Engineer: The target is a bacterial RbsD/FucU transport family protein, with this sequence: MLKGIPSILSPELLKVLMEMGHGDEIVLGDGNFPAASHAKRLVRCDGHGVPELLEAVLALFPLDTYGDQPVSLMAVVPGDPVQPVIWETYGELIGRHLPRAPMGQLERFAFYARAKEAYAIVATSESALYANIILRKGVVT

The starting antibody Fv is: VH: QVQLVQSGSEVKKPGASVTVSCKASGYNLTRFELHWVRQAPGQGLEWIGWINPYYGETNYGQKFEDRVSMTRETSISTAYMELRSLRSDDTAVYYCLTVMNYVLNFLEYWGQGTLVTVSS VL: DIQMTQSPSTLSASVGDRVTITCRASQTINKYLAWYQQKPGKAPNILIYKASELKNGVPARFSGGGSGTEFTLTISGLQPDDFATYYCQQYKGTKDTFGQGTKVEIK

The predicted pose of the binder on its target:
Amino acid sequence: MLKGIPSILSPELLKVLMEMGHGDEIVLGDGNFPAASHAKRLVRCDGHGVPELLEAVLALFPLDTYGDQPVSLMAVVPGDPVQPVIWETYGELIGRHLPRAPMGQLERFAFYARAKEAYAIVATSESALYANIILRKGVVT
Amino acid sequence: QVQLVQSGSEVKKPGASVTVSCKASGYNLTRFELHWVRQAPGQGLEWIGWINPYYGETNYGQKFEDRVSMTRETSISTAYMELRSLRSDDTAVYYCLTVMNYVLNFLEYWGQGTLVTVSS
Amino acid sequence: DIQMTQSPSTLSASVGDRVTITCRASQTINKYLAWYQQKPGKAPNILIYKASELKNGVPARFSGGGSGTEFTLTISGLQPDDFATYYCQQYKGTKDTFGQGTKVEIK
Repeated sequence: MLKGIPSILSPELLKVLMEMGHGDEIVLGDGNFPAASHAKRLVRCDGHGVPELLEAVLALFPLDTYGDQPVSLMAVVPGDPVQPVIWETYGELIGRHLPRAPMGQLERFAFYARAKEAYAIVATSESALYANIILRKGVVT
Repeated sequence: QVQLVQSGSEVKKPGASVTVSCKASGYNLTRFELHWVRQAPGQGLEWIGWINPYYGETNYGQKFEDRVSMTRETSISTAYMELRSLRSDDTAVYYCLTVMNYVLNFLEYWGQGTLVTVSS
Repeated sequence: DIQMTQSPSTLSASVGDRVTITCRASQTINKYLAWYQQKPGKAPNILIYKASELKNGVPARFSGGGSGTEFTLTISGLQPDDFATYYCQQYKGTKDTFGQGTKVEIK
């Protein structure tokens, strides 16, 4: 463990976050996300939900302000009645670091295609449906 | 029920300072950005700046950078805006507002406004 | 700072009219634009965000359009409650600015 580093962040995850450059993306996948089959680099954070990992990541990870889509969510599939309450939690956490951050939605297969191009995918045990989130790295100033 | 309650009106002389408070209830002050906006009599809206109440980070409009300070006291759910070196053209109603930016929703709550009058 | 130029300054209209207010940004703000309505003696209320997204509870007669540097607010079928002052606001990046306002008056 290190001073100033949230203890939930493993050495592997810290290495990935450090190696990412401006514009690189990382996916935090919910428990049902096909992380292993889609990842260029897979980081396992089994036993953790996305909100606590997201909060810890955002303490160190600058969100992109040069583009117009620093955060992307996977849209609810047409006809599915699910209302992803967890998205409100994501908005609160992200807003602490980038007020009024744009948060967009991608159709399921567009989300999968985007995830395949991400620098890394984090596999989690998040049980909420539609809880996947993509973050784009900005610059430290 | 989200509510922002501001301190009462103030009368100040040129060169003085004023501090306006904004007490939040119905939500955790630290979770959302809080903005300050003013409106001079008969004039338009003018954005002063925002504070991130979680970290205390601020961003000010260029016009105000030399004269404004925004702070908060999380233990009493209160934000503060100080404007220094007051001039007569600082006479305005000062508003605080919180912006709750959710993915499918955009919520915004305004304080009742605080009249600051600067006259000799 | 990004400057917002709003026109017209004042607009006279009758109930039932279609009115259009324009807002121009000094540089691209993509779709990071909001529209506000303000009635005398009251705090402003947000109508539209992301240039065209209607806030929940705002009547469908309000619509927003545009992107980049040119934006419009349209009121289709003006109602007595719509006589107010309207402001655009850009919120691209970390600093905001407002337009000068458009007062919509009864003819």

What does the site look like?

Analyst: It includes a loop from T65 to P70, helical residues from W87 to H97, and a loop from L98 to P102 that leads into a strand at M103 to Q105. E55 and L73 also belong to it. Every structure and binding effect here is a computed estimate, plausible perhaps, but never measured.

Numbering is sequential along each chain. H: marks the antibody's heavy chain and L: its light chain, while target residues have no prefix.

Engineer: What happens with H:T30→P in CDR-H1, plus H:V103→E and H:L104→M in CDR-H3?

Analyst: The design ranks worse than the start. Proline restricts the backbone and glutamate puts a charge in place of a hydrophobic side chain. Neither this design nor the start can be placed reliably on the target, though, so contacts cannot explain the drop.

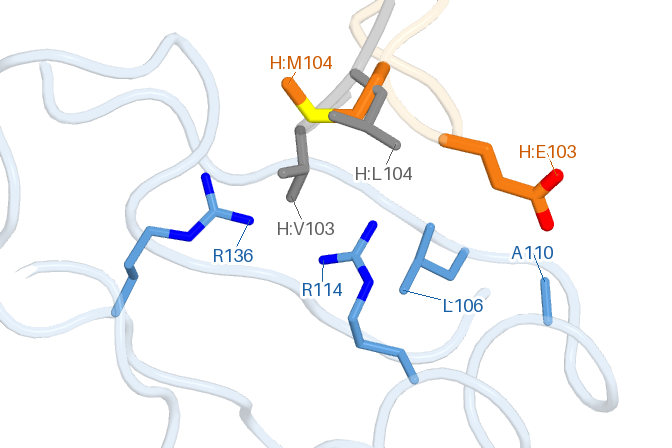
H:V103→E and H:L104→M near target L106, A110, R114 and R136, with the old binder laid onto the new pose, old side chains gray, new ones orange and target residues blue. Each close-up shows one of several predicted models, with close polar atoms joined by dashes; the text goes by what most predictions agree on, which may be fewer bonds.

Engineer: How about H:F32→G and H:E33→D in CDR-H1, with H:F106→H in CDR-H3?

Analyst: Computed binding is about the same as for the start. H:D33 lies against P99 and R100 and forms a salt bridge with the arginine, while H:G32 and H:H106 make no consistent contact. The new ion pair comes with no net gain, so the starting sequence stays.

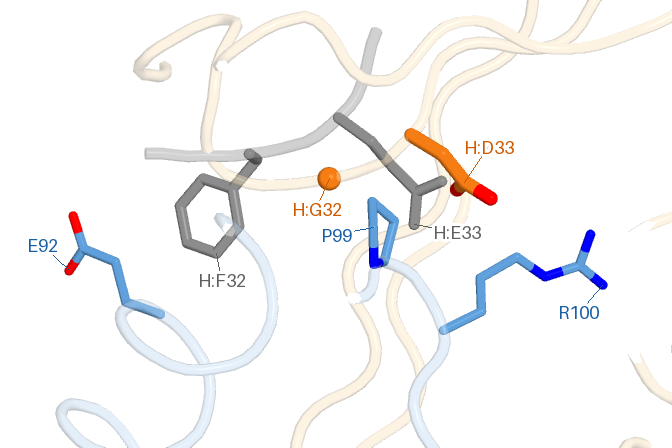
H:E33→D and H:F32→G with target E92, P99 and R100.

Engineer: And H:R31→I, H:Y55→R and H:V103→G, one in each heavy-chain CDR?

Analyst: Predicted affinity falls. The substitutions move a positive charge from CDR-H1 to CDR-H2 and remove a side chain from CDR-H3. The binding mode remains uncertain, so I can't single out a cause.

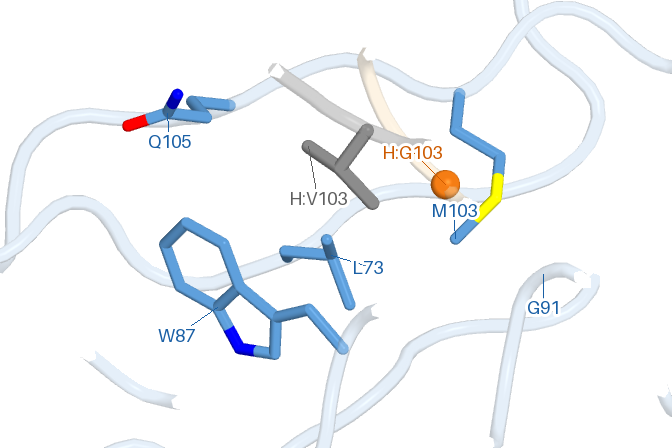
H:V103→G with target L73, W87, G91, M103 and Q105.

Engineer: What do H:R31→K, H:Y54→K and L:D96→E do?

Analyst: Predicted affinity rises sharply, and this becomes the best design so far. Where the start had no dependable pose, there are now complementary charges. H:K31 in CDR-H1 pairs with E92, and H:K54 in CDR-H2 pairs with E55, although it also sits near the like charge of R96. L:E96 in CDR-L3 rests against R100 and forms a salt bridge with it.

Glutamate reaches one carbon farther than aspartate, which may help it meet R100. The substitutions arrive together, however, so the credit belongs to the set.

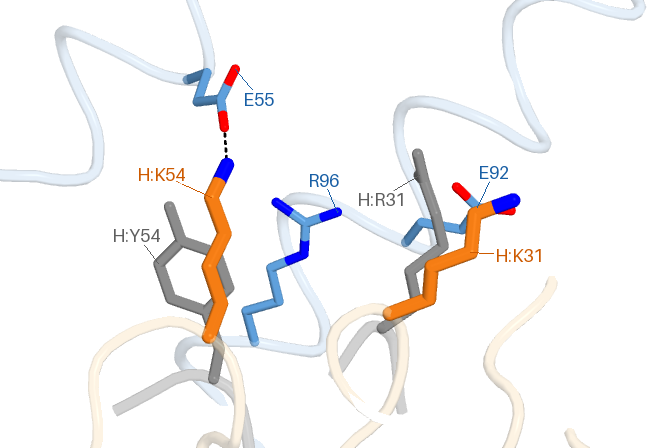
H:R31→K and H:Y54→K with target E55, E92 and R96.

Engineer: On that background, what about H:F32→H, H:N101→L and L:K92→R?

Analyst: Computed binding goes up by a wide margin, and all three are carried forward. In CDR-H3, H:N101 made hydrogen bonds to the backbone of R100 and A101. H:L101 gives those up and nestles against I94, R100, A101 and P102, a largely nonpolar patch that plausibly suits leucine.

In CDR-L3, L:R92 keeps the lysine's contact with Y66, but its hydrogen bond goes to T65 instead of the Y66 backbone. H:H32 loses the phenylalanine's contact with E92. Elsewhere, H:Y55 and H:E57 engage R96, and the H:K54 bridge to E55 disappears. Each substitution's share of the gain is unknown.

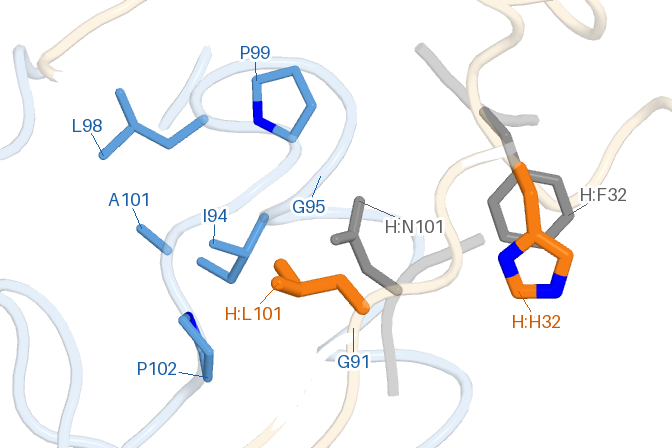
H:N101→L and H:F32→H with target G91, I94, G95, L98, P99, A101 and P102.

Engineer: What is the effect of L:G93→D in CDR-L3?

Analyst: The predicted effect is strongly negative. The glycine only grazes T65, L98 and P99, yet with aspartate the complex no longer has a reliable pose. There may be little room for a side chain here, or the loop may need glycine's backbone freedom. We keep the glycine.

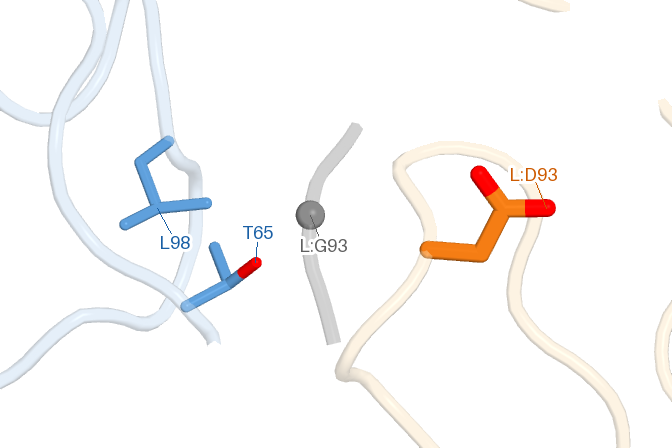
L:G93→D with target T65 and L98.

Engineer: How does the combination of H:V99→D, L:T28→L and L:R92→F fare?

Analyst: It ranks far worse than the best design so far. H:V99 lay against R100, L:T28 in CDR-L1 touched Y66, and L:R92 contacted both T65 and Y66. The new design cannot be docked with confidence. Phenylalanine cannot supply the arginine's hydrogen bond to T65, and aspartate may be costly to bury even beside R100, but neither explanation is tested alone.

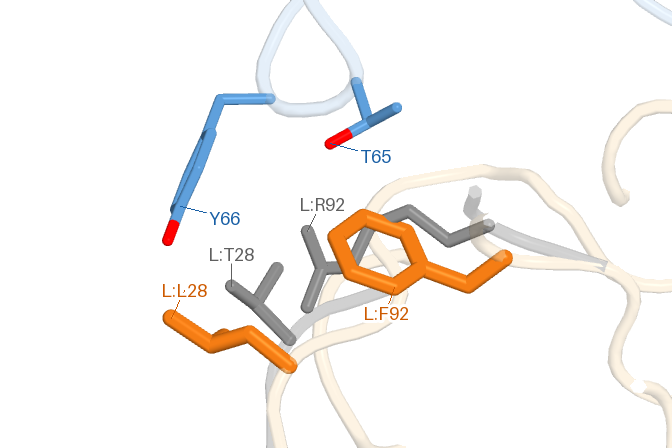
L:R92→F and L:T28→L with target T65 and Y66.

Engineer: And H:Y102→K in CDR-H3?

Analyst: Predicted affinity holds roughly level. The tyrosine made a backbone-to-backbone hydrogen bond with M103, whereas the lysine forms a salt bridge with E88. Its neighbour H:V103 shifts from M103 to L73. This looks like an even trade, and the tyrosine stays.

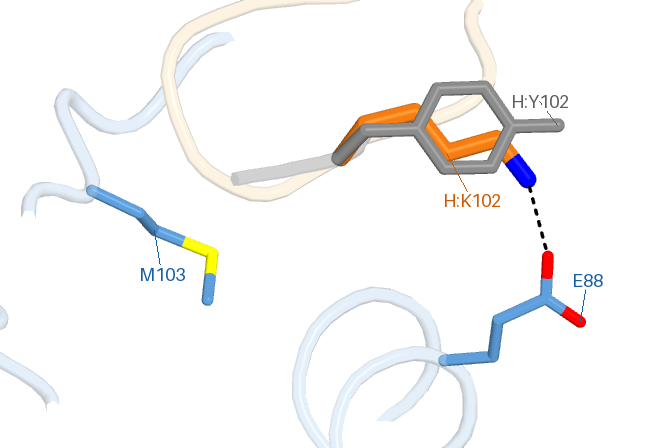
H:Y102→K with target E88 and M103.

Engineer: What does L:Y91→W in CDR-L3 give?

Analyst: It is computed to be highly unfavorable. Tryptophan keeps the tyrosine's contact with R100 and even adds a hydrogen bond to its backbone. Across the interface, though, H:Y55 and H:E57 let go of R96 and H:L101 leaves P102, while other heavy-chain contacts form. The larger ring may shift how the whole Fv sits, but the contacts don't clearly account for so large a loss.

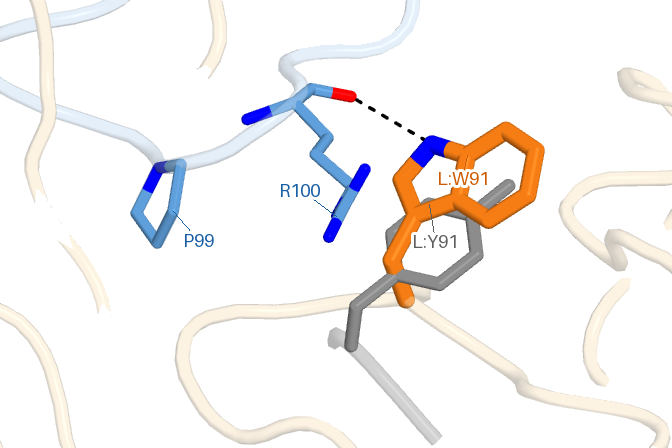
L:Y91→W with target P99 and R100.

Engineer: What about H:Y55→R by itself?

Analyst: The design ranks about the same, so the substitution is not retained. Tyrosine made a hydrogen bond to E55 and leaned on R96. Arginine only brushes E55, despite their opposite charges, and the H:E57 bridge to R96 is lost as H:E33 moves against R96. This edge of the interface appears to tolerate rearrangement.

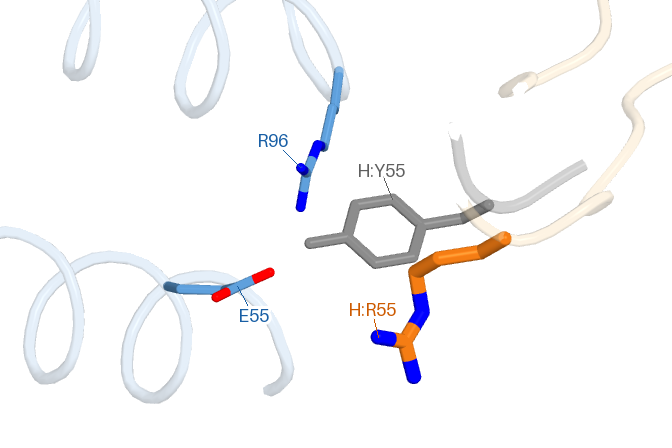
H:Y55→R with target E55 and R96.

Engineer: How does H:E33→T in CDR-H1 do?

Analyst: Computed binding goes up, making this the best design so far. Glutamate lay against G95 and made a hydrogen bond to the R96 backbone, while threonine sits against P99. A short, uncharged side chain may fit more easily beside the proline ring.

CDR-H3 also resettles. H:L101 trades P102 for M103, H:V103 moves from M103 to L73, H:L104 reaches Q105, and H:Y102 loses its backbone bond to M103. The substitution is responsible for the gain, but part of it may come through these shifts.

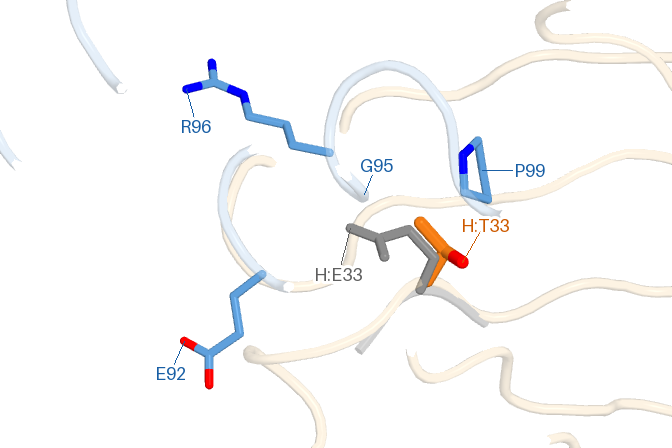
H:E33→T with target E92, G95, R96 and P99.

Engineer: And L:T94→G in CDR-L3?

Analyst: The predicted effect is neutral. Threonine only skimmed H97 and L98, and glycine has no lasting contact, so this side chain probably contributes little. The H:E57 bridge to R96 again drops out with no evident net cost. The threonine remains.

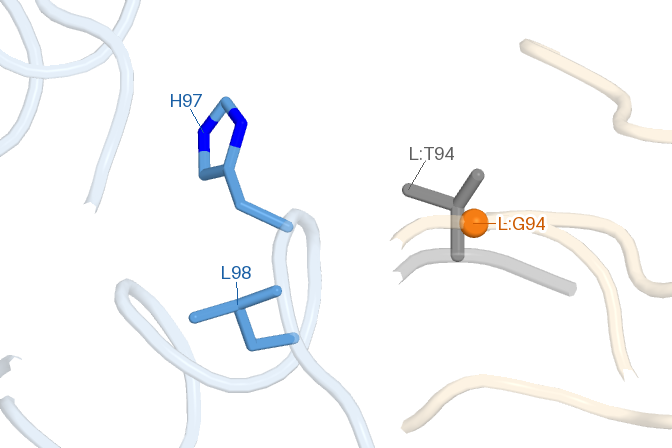
L:T94→G with target H97 and L98.

Engineer: What comes of H:T33→V, L:N30→S and L:G93→F?

Analyst: Predicted affinity falls. Valine keeps the contact with P99. In CDR-L1, serine preserves the asparagine's hydrogen bond to the Y66 backbone but loses the one to D68. Phenylalanine presses against T65, which glycine hardly reached, and H:Y55 and H:E57 lose R96. The drop fits a preference for glycine at L:93, but the lost D68 bond or the valine could also be responsible.

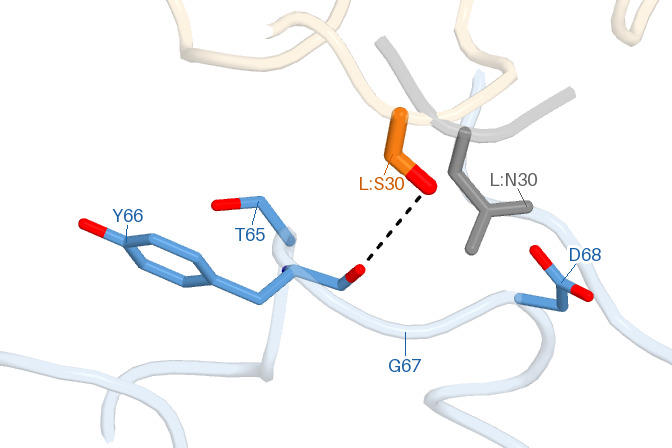
L:N30→S with target T65, Y66, G67 and D68.

Engineer: What happens with H:K31→Q?

Analyst: Computed binding is essentially unchanged. Glutamine still lies against E92 and replaces the salt bridge with a hydrogen bond. Elsewhere, L:K50 loses its bond to Q69 and the contacts around R96 reshuffle. A long polar side chain seems sufficient here even without a charge, though the lysine is kept.

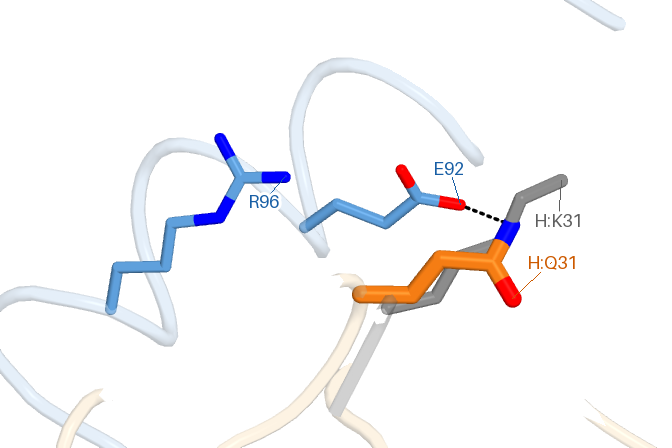
H:K31→Q with target E92 and R96.

Engineer: How about H:T33→F, H:Y55→H and H:Y102→F?

Analyst: The design ranks much worse. H:F33 lies against G95 and R96 instead of P99, and H:H35 and H:W50 lose P99 too. H:H55 makes a hydrogen bond to R96 in place of the tyrosine's bond to E55. H:F102 regains the backbone bond to M103, where the tyrosine had only faint contact. Since H:55 and H:102 each tolerated a different substitution, I suspect the bulky ring at H:33, but this design does not isolate it.

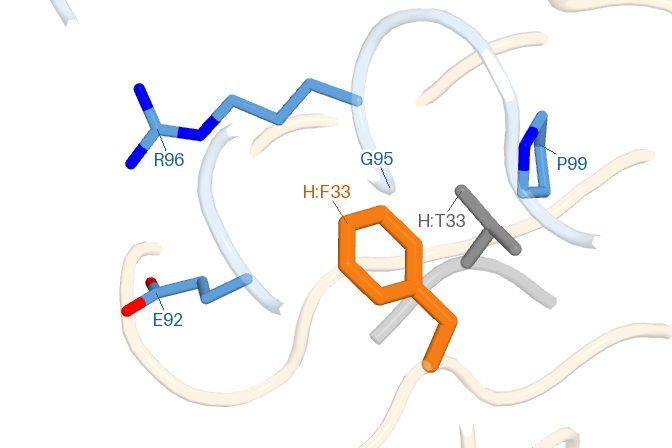
H:T33→F with target E92, G95, R96 and P99.

Engineer: Which design is best overall?

Analyst: The one that added H:E33→T, which also carries H:R31→K, H:F32→H, H:Y54→K, H:N101→L, L:K92→R and L:D96→E. Its predicted affinity is far above the start's, and its modelled interface is confident. Its sequence is: VH: QVQLVQSGSEVKKPGASVTVSCKASGYNLTKHTLHWVRQAPGQGLEWIGWINPKYGETNYGQKFEDRVSMTRETSISTAYMELRSLRSDDTAVYYCLTVMLYVLNFLEYWGQGTLVTVSS VL: DIQMTQSPSTLSASVGDRVTITCRASQTINKYLAWYQQKPGKAPNILIYKASELKNGVPARFSGGGSGTEFTLTISGLQPDDFATYYCQQYRGTKETFGQGTKVEIK

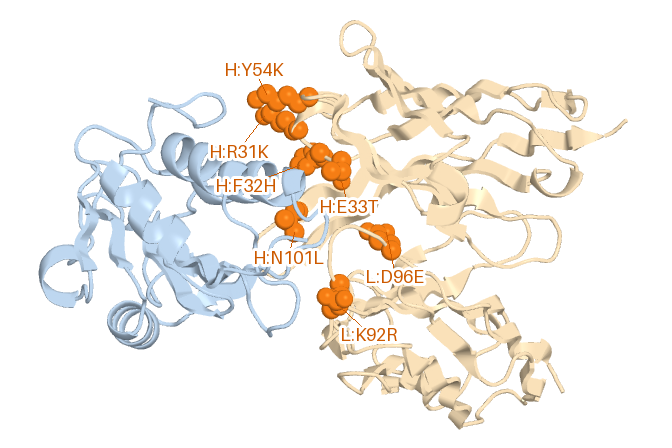
The whole final complex, with the target pale blue, the binder pale orange and side chains that differ from the start shown as orange spheres.

Engineer: So what does this target want from a binder?

Analyst: The predictions favor enclosing P99 and R100. H:T33, H:H35 and H:W50 surround the proline, with small, neutral threonine preferred to glutamate. The arginine is flanked by H:V99, H:F106 and L:Y91 and paired with the acids H:E108 and L:E96.

Beside that, they favor hydrophobic CDR-H3 side chains: H:L101 against I94, A101 and M103, H:V103 against L73 and W87, and H:L104 along the strand. The loop from T65 to Q69 takes hydrogen-bonding partners at L:N30, L:Y32, L:K50 and L:R92.

There is more freedom at H:31, where lysine or glutamine serves E92, and at H:55, H:102 and L:94. The predictions argue against tryptophan at L:91 and aspartate at L:93. Less certainly, because these appear only in combinations, they also disfavor phenylalanine at H:33, L:92 or L:93, and aspartate at H:99.